# Tracing side-chain changes in a minibinder against a RelE/ParE family toxin

The target was a type II toxin-antitoxin system RelE/ParE family toxin from Enterobacteriaceae.

Target sequence: MTTNVEYLEFIKTAAFTRTRKNLMAEDEFREFQAWLLENHELGDTVAGTGGCKKVRWNRPGSGKSGGLRIIYYVRAASGRIYLIVMYPKNTQENLTDQQKAQIKSALQQMN

Starting binder sequence: MRLTDEEFDAAVRTEAALDALFAAIREAAGGRMTPEEQLNLVASHTHLSALARRPELSPDERVLRRELVEVARDLYRKFLAQ

Here is the predicted structure of the unmutated complex.
């Protein structure tokens, strides 16, 4: 049995990068990226965004309320994962319908 | 109409001010943003709005807020110059 790891390039928004540096150490981020490569199909669909998904990431030592939510988009045609937004669970990030439509429009303009 | 740095820095106080700020950035861009820039703008707007809803911010959260405002300002400056 081959142990195939899907190789995807990570593309990060500037907002994601700023937030990640604030909330997550570099080693933890590498661990998260490795996990996402194997598990990206398991994310919950975010309706109205044109295909974004959301996953939970439980930070070590943070307890139940210290988890992170990551919104991402997999563009299979280019082998890329776009890391769009990261926020703590206790900081409810509710994308408005307009914000979801703006994301969908941007994704539709990609090939 | 041109936004000052002071107006950018002041917009973080309320969600309404942030909504106006981001509308002005979109107007300045006039539909010229790449898909990646559009995602950056929405992501910045979403995060800043969440921070504006909090009654107090930690020192790290204040640093994050400043950095996110800089993302928005860089986009505004890019399109204003065109």
């Amino acid at each position: 049995m081959t142990t195939n790891v899907e190789y995807l390039e990570f593309i990060k928004t500037a907002a994601f990068t700023r937030t990640r540096k604030n909330l997550m150490a570099e080693d933890e981020f590498r661990e998260f990226q490795a996990w996402l490569l194997e598990n990206h199909e398991l994310g919950d669909t975010v309706a109205g965004t044109g295909g974004c998904k959301k996953v939970r990431w439980n930070r070590p030592g943070s307890g139940k309320s210290g988890g992170l939510r990551i919104i991402y988009y997999v563009r299979a045609a280019s082998g890329r994962i776009y890391l769009i937004v990261m926020y703590p669970k206790n900081t409810q990030e509710n994308l408005t319908d307009q914000q979801k439509a703006q994301i969908k429009s941007a994704l539709q303009q990609m090939n | 109409m041109r936004l000052t740095d002071e107006e950018f820095d002041a917009a973080v106080r309320t969600e309404a001010a942030l909504d106006a700020l981001f509308a002005a950035i979109r107007e300045a861009a006039g539909g010229r943003m790449t898909p990646e820039e559009q995602l950056n703008l929405v992501a910045s707007h979403t995060h800043l709005s969440a921070l504006a809803r909090r009654p107090e911010l930690s020192p790290d959260e204040r640093v994050l807020r400043r950095e996110l405002v800089e993302v928005a300002r860089d986009l505004y400056r890019k399109f204003l110059a065109q």

All structures and binding changes were computed predictions, and none was checked by experiment.

## 1. L39→F, V42→Q and E67→D

Together, L39→F, V42→Q and E67→D were predicted to leave the binder holding the target far less tightly, so the start remained the running best. In the binder's third helix, L39 had rested against target I84, I103 and A106, and V42 against target Q99, Q102 and I103. In its fourth helix, E67 had met target R18. The mutant could not be placed reliably. A bulky ring and a polar amide may have suited the largely hydrophobic patch poorly, though their effects were not separated.

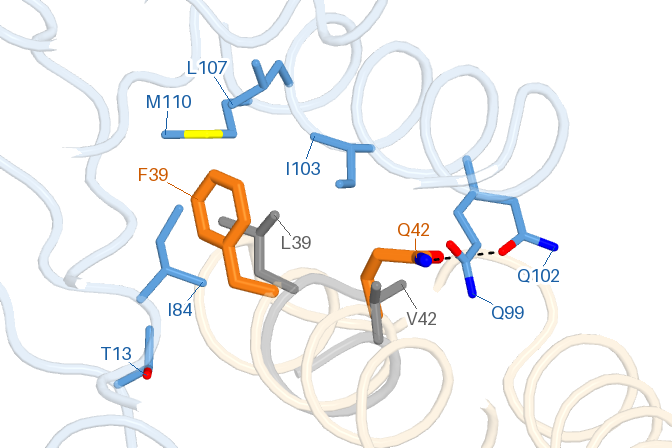
L39→F and V42→Q, with old side chains in gray, new ones in orange, and target T13, I84, Q99, Q102, I103, L107 and M110 in blue. Only one of the repeated predictions is pictured each time, with dashes for its possible hydrogen bonds; only those that persist from model to model count as bonds in the text.

## 2. N40→Y, V42→Y and A50→N

The N40→Y, V42→Y and A50→N mutant showed greatly reduced predicted binding and was dropped. Binder N40 had touched target T13 and hydrogen-bonded to the backbone of target A14, while binder A50 had only grazed target T91 and E93. No dependable complex emerged. Tyrosines may have been too large for the spaces that asparagine and valine had filled, but no single mutation could be blamed.

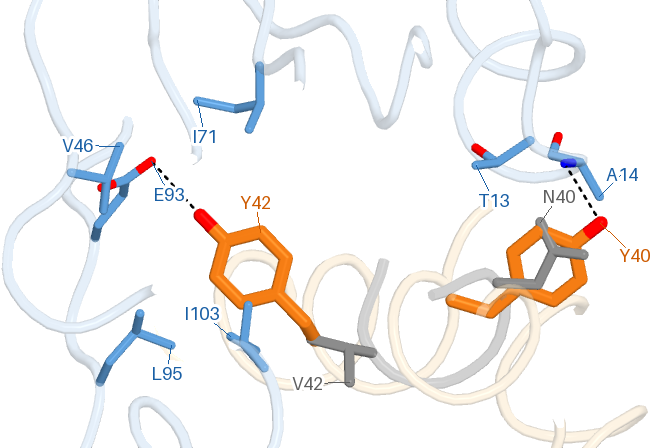
V42→Y and N40→Y with target T13, A14, V46, I71, E93, L95 and I103.

## 3. E67→K

E67→K was expected to leave the binder about as able to bind the target, and it was not kept. Like the glutamate, the lysine lay against target R18, and its backbone added a hydrogen bond to that residue. Reversing a charge beside an arginine might seem costly, so the tolerance suggested that charge mattered little here.

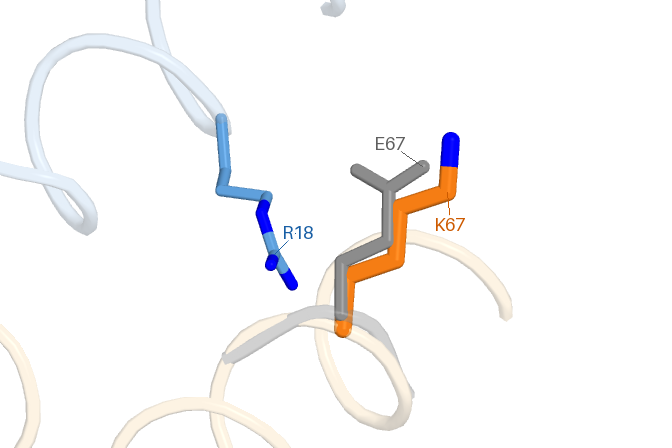
E67→K beside target R18.

## 4. V42→K

In the predictions, the V42→K mutant looked like a far worse binder than the running best and was discarded. Valine had fitted against target Q99, Q102 and I103, whereas lysine yielded no trustworthy arrangement. A long, charged side chain probably could not settle against hydrophobic target I103 without crowding it or giving up water. One change at binder position 42 was thus enough for a large loss, making it a plausible contributor in the first two mutants.

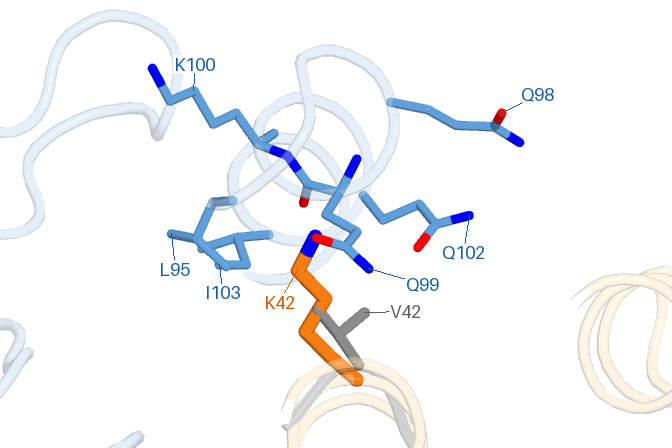
V42→K laid onto the earlier design's pose, with target L95, Q98, Q99, K100, Q102 and I103.

## 5. E36→R, Q38→V and V71→W

As modelled, E36→R, Q38→V and V71→W probably left the binder attached much less tightly, and none was retained. Binder E36 had contacted target Y82, binder Q38 had met target A106 and hydrogen-bonded to target Q109, and binder V71 had touched target A14. The mutant's placement was too uncertain to read new contacts. The reversed charge, the missing amide or the bulk of tryptophan could each have contributed.

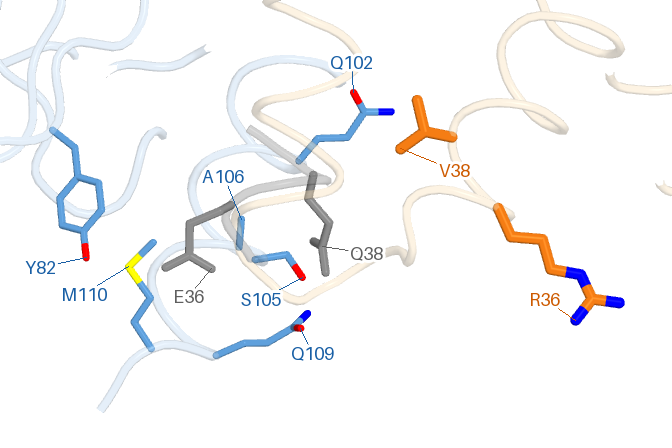
Q38→V and E36→R superimposed on the earlier design's pose, with target Y82, Q102, S105, A106, Q109 and M110.

## 6. D60→T

The D60→T mutant showed essentially unchanged computed binding, so aspartate stayed. Binder D60, in the fourth helix, had hydrogen-bonded through its backbone to target N22, which the threonine merely brushed. Neither that bond nor the negative charge appeared essential.

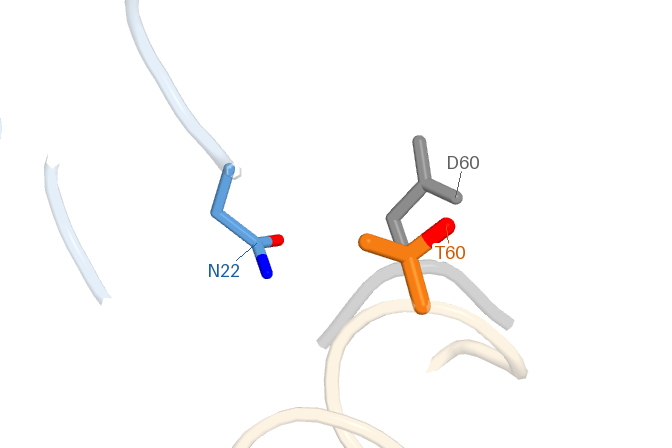
D60→T beside target N22.

## 7. R54→K

R54→K was predicted to leave the binder better able to bind the target, and this mutant became the running best. At this binder loop position, arginine and lysine were both positive and both only skimmed target T91. Elsewhere, binder L39 gained contact with target M110, and binder L64 lost contact with target N22. A small shift in seating was possible, but the local contacts did not explain the gain.

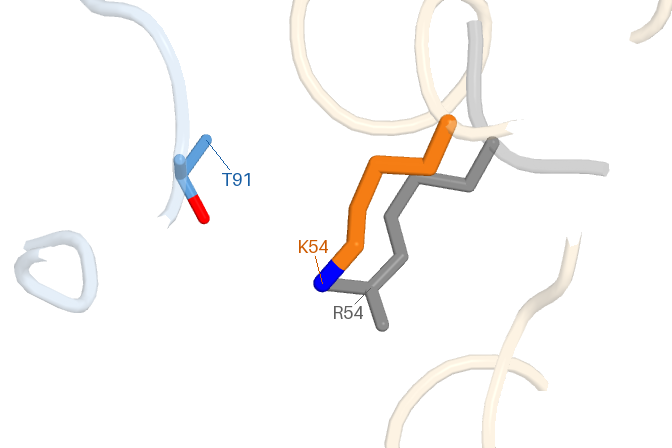
R54→K beside target T91.

## 8. M33→R, A43→G and K54→E

The M33→R, A43→G and K54→E mutant looked, by prediction, like a much worse binder than the running best and was set aside. In the third helix, binder A43 had nestled against target T13 and I84, whereas glycine scarcely reached target A15 and V85. In the binder's loops, R33 made a faint new contact with target Q109, and E54 leaned on target T91. Binder Q38 lost its hydrogen bond to target Q109, and binder L64 parted from target R18. Glycine removes a packing methyl group and tends to loosen helices, making it a reasonable but unproven suspect.

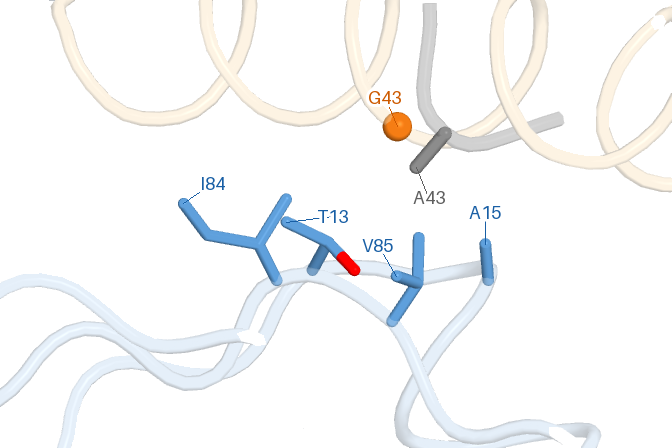
A43→G with target T13, A15, I84 and V85.

## 9. H45→L, D60→P and E67→Q

H45→L, D60→P and E67→Q probably loosened binding, according to the prediction, and were not carried forward. Leucine lost the histidine's glancing contact with target Q99, and proline removed a salt bridge that binder D60 had made with target K64 in the running best. Binder Q67 stayed against target R18 and hydrogen-bonded to target N22, while binder F22 reached target Q102. Since threonine had been tolerated at position 60, proline's rigid backbone seemed a likelier cost than the lost charge, although the other mutations could have mattered.

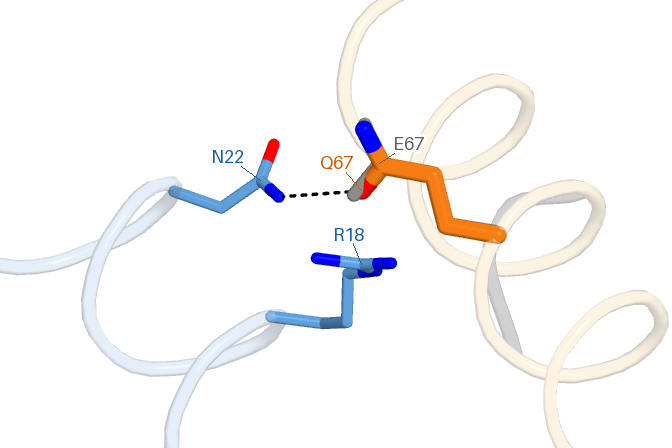
E67→Q with target R18 and N22.

## 10. Q38→R

The Q38→R mutant showed about the same predicted binding and was not adopted. Arginine preserved the glutamine's hydrogen bond to target Q109 and also lay against target S105, hydrogen-bonding to it. Meanwhile, binder R26 lost its hydrogen bond to target Q102. The changes may have cancelled, or these polar bonds may have been worth little in competition with water.

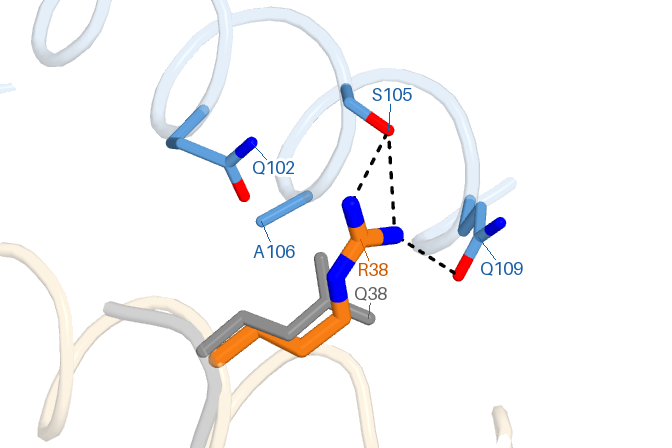
Q38→R with target Q102, S105, A106 and Q109.

## 11. T14→D

T14→D was expected to leave the binder less able to bind the target, so threonine remained. Neither side chain made lasting contact with the target from this binder loop. Elsewhere, binder N40 gained contact with target A14 and a hydrogen bond to the backbone of target A15, and binder E67 formed a salt bridge with target R18. These additions did not explain the decline, which may have arisen within the binder's own fold.

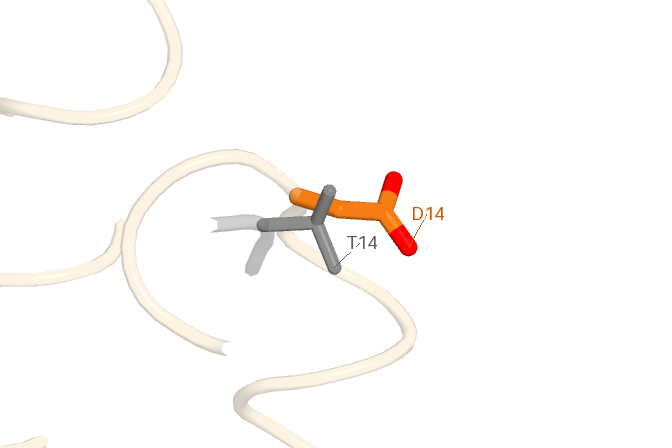
T14→D, with no target residue close enough to draw.

## 12. Q38→H, V42→M and L64→N

As computed, the Q38→H, V42→M and L64→N mutant looked like a far poorer binder than the running best and was dropped. Histidine touched target A106 and Q109 without the glutamine's hydrogen bond. Methionine kept target Q102 and I103 but lost Q99, and asparagine hydrogen-bonded to target T19 but lost R18.

Binder T46 shifted from target L95 to Q99, binder H47 lost its bond to the backbone of target M86, and binder R26 no longer rested on target Q102. The longer methionine may have displaced the third helix, an inference consistent with the other replacements of V42 but not isolated here.

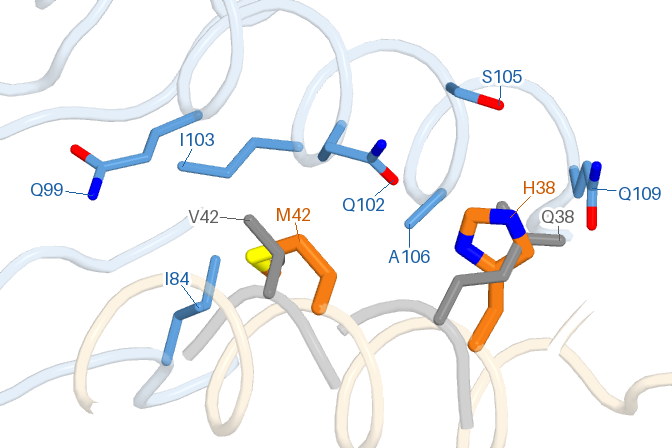
V42→M and Q38→H with target I84, Q99, Q102, I103, S105, A106 and Q109.

## 13. A20→R, L41→Y and E61→Q

A20→R, L41→Y and E61→Q were predicted to leave the binder holding the target more tightly, and all three entered the running best. None of the old residues had engaged the target consistently. Binder R20 still did not, and Y41 only grazed target Q102. Binder Q61, however, lay against target P88 and hydrogen-bonded to target T91 and the backbone of target N90.

Binder P35 and A43 gained contacts with target A106 and V85, respectively, and binder N40 bonded to the backbone of target A15. Binder H47 left target T19, and binder R26 lost its bond to target Q102. Glutamine can donate hydrogen bonds that glutamate cannot, which may have suited this target loop, but the credit belonged to the three mutations jointly.

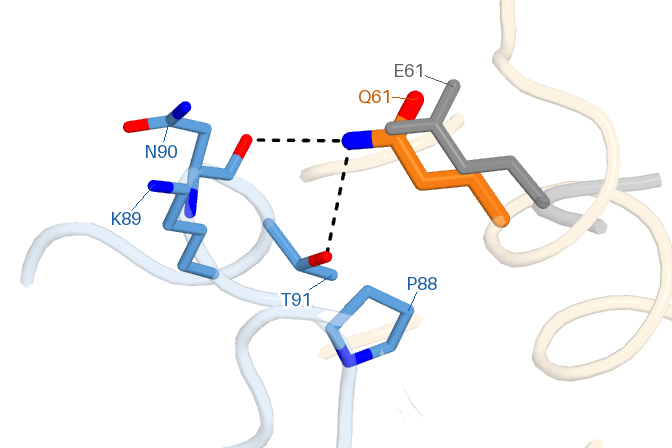
E61→Q, with the old binder laid onto the new pose beside target P88, K89, N90 and T91.

## 14. H47→Y, K54→E and Q61→E

The H47→Y, K54→E and Q61→E mutant showed roughly unchanged modelled binding and was not kept. Binder H47 had touched target Y87 and Q92, whereas tyrosine met target V85, Y87 and E93 and hydrogen-bonded to the last. Both glutamates lost their predecessors' bonds to the backbone of target N90, although binder E61 still bonded to target T91. Packing elsewhere thinned at target L23, I84 and V85. Tyrosine may have offset these losses, or the bonds to target N90 may have mattered little.

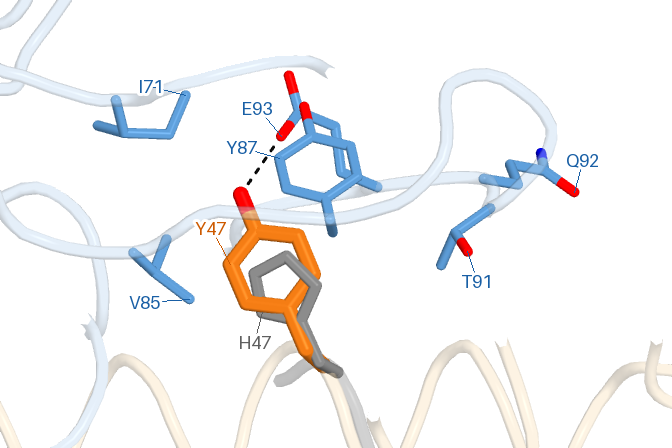
H47→Y with target I71, V85, Y87, T91, Q92 and E93.

## 15. V69→T

V69→T was computed to leave the binder better able to bind the target, and it joined the running best. Threonine resembles valine in shape but carries a hydroxyl, and neither engaged the target steadily from this fourth-helix position. The only contact change was that binder L64 parted from target T19, so the interface offered no clear explanation.

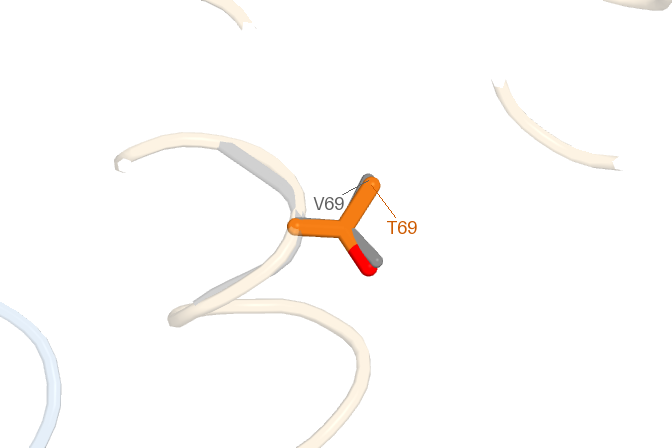
V69→T, with no target residue near enough to show.

## 16. D60→V

In the predictions, the D60→V mutant looked like neither a better nor a worse binder than the running best, which stayed in place. Aspartate had contacted target L23 and P88 and formed a salt bridge with target R59, while valine kept only P88. Binder T46 gained a hydrogen bond to target Q99, binder L64 traded target P88 for T19, and binder V63 left target L23. As with threonine, the charge at position 60 seemed dispensable.

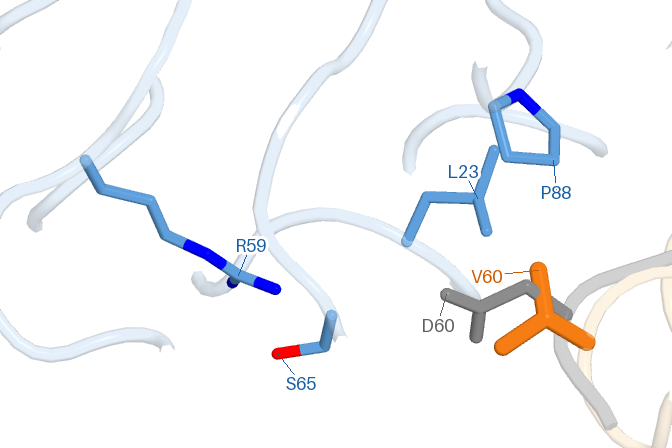
D60→V with target L23, R59, S65 and P88.

## 17. Q61→N

Q61→N probably left the binder bound far less tightly, as modelled, and was rejected. Glutamine had hydrogen-bonded to target T91 and the backbone of target N90, but the mutant had no reliable placement. Asparagine carries the same amide on a chain one carbon shorter. Reach may therefore have been decisive, which would fit the tolerance of glutamate, as long as glutamine, in mutant 14.

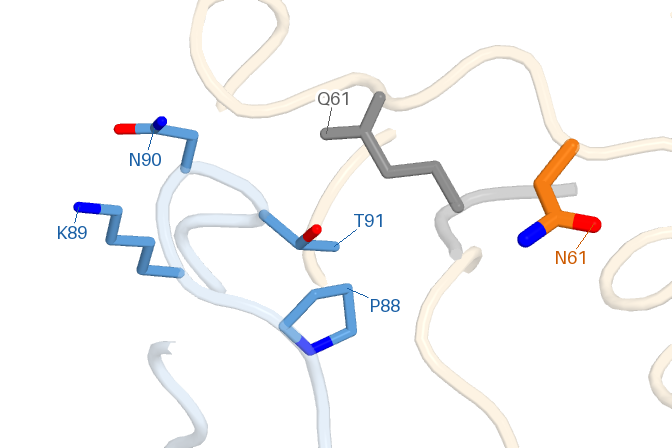
Q61→N overlaid on the earlier design's pose, with target P88, K89, N90 and T91.

## The overall best and what the target favored

The overall best was mutant 15, which carried A20→R, L41→Y, R54→K, E61→Q and V69→T and was predicted to bind far better than the start.

Final binder sequence: MRLTDEEFDAAVRTEAALDRLFAAIREAAGGRMTPEEQLNYVASHTHLSALARKPELSPDQRVLRRELTEVARDLYRKFLAQ

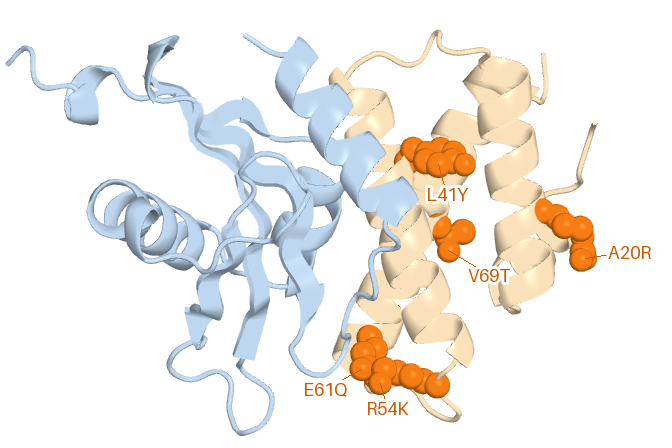
The whole final complex, with the target in pale blue, the binder in pale orange and the side chains that differ from the start as orange spheres.

The predictions favored a third helix with closely fitting nonpolar side chains: binder L39 among target I84, I103, A106, L107 and M110, binder V42 against target I103, and binder A43 against target V85. The case for compact valine at position 42 was strongest, since every mutant that replaced it fared far worse. Binder N40 supplied an amide for the backbone of target A15, and binder H47 a ring for target Y87.

Along the fourth helix, the favored design placed hydrophobic L64 against target Y87 and P88, and its L68 and V71 against target A15. Binder position 61 appeared to need a polar side chain of glutamine's length to reach target T91. Lysine over arginine at binder position 54 and threonine over valine at 69 were each preferred, for reasons the contacts left open.

The predictions argued against lysine at binder position 42, asparagine at 61 and aspartate at 14. Glycine at 43 and proline at 60 were suspect only from combined mutations. Single changes at binder positions 38, 60 and 67 were tolerated without benefit, so an added hydrogen bond or a retained salt bridge was, by itself, a poor guide to predicted affinity.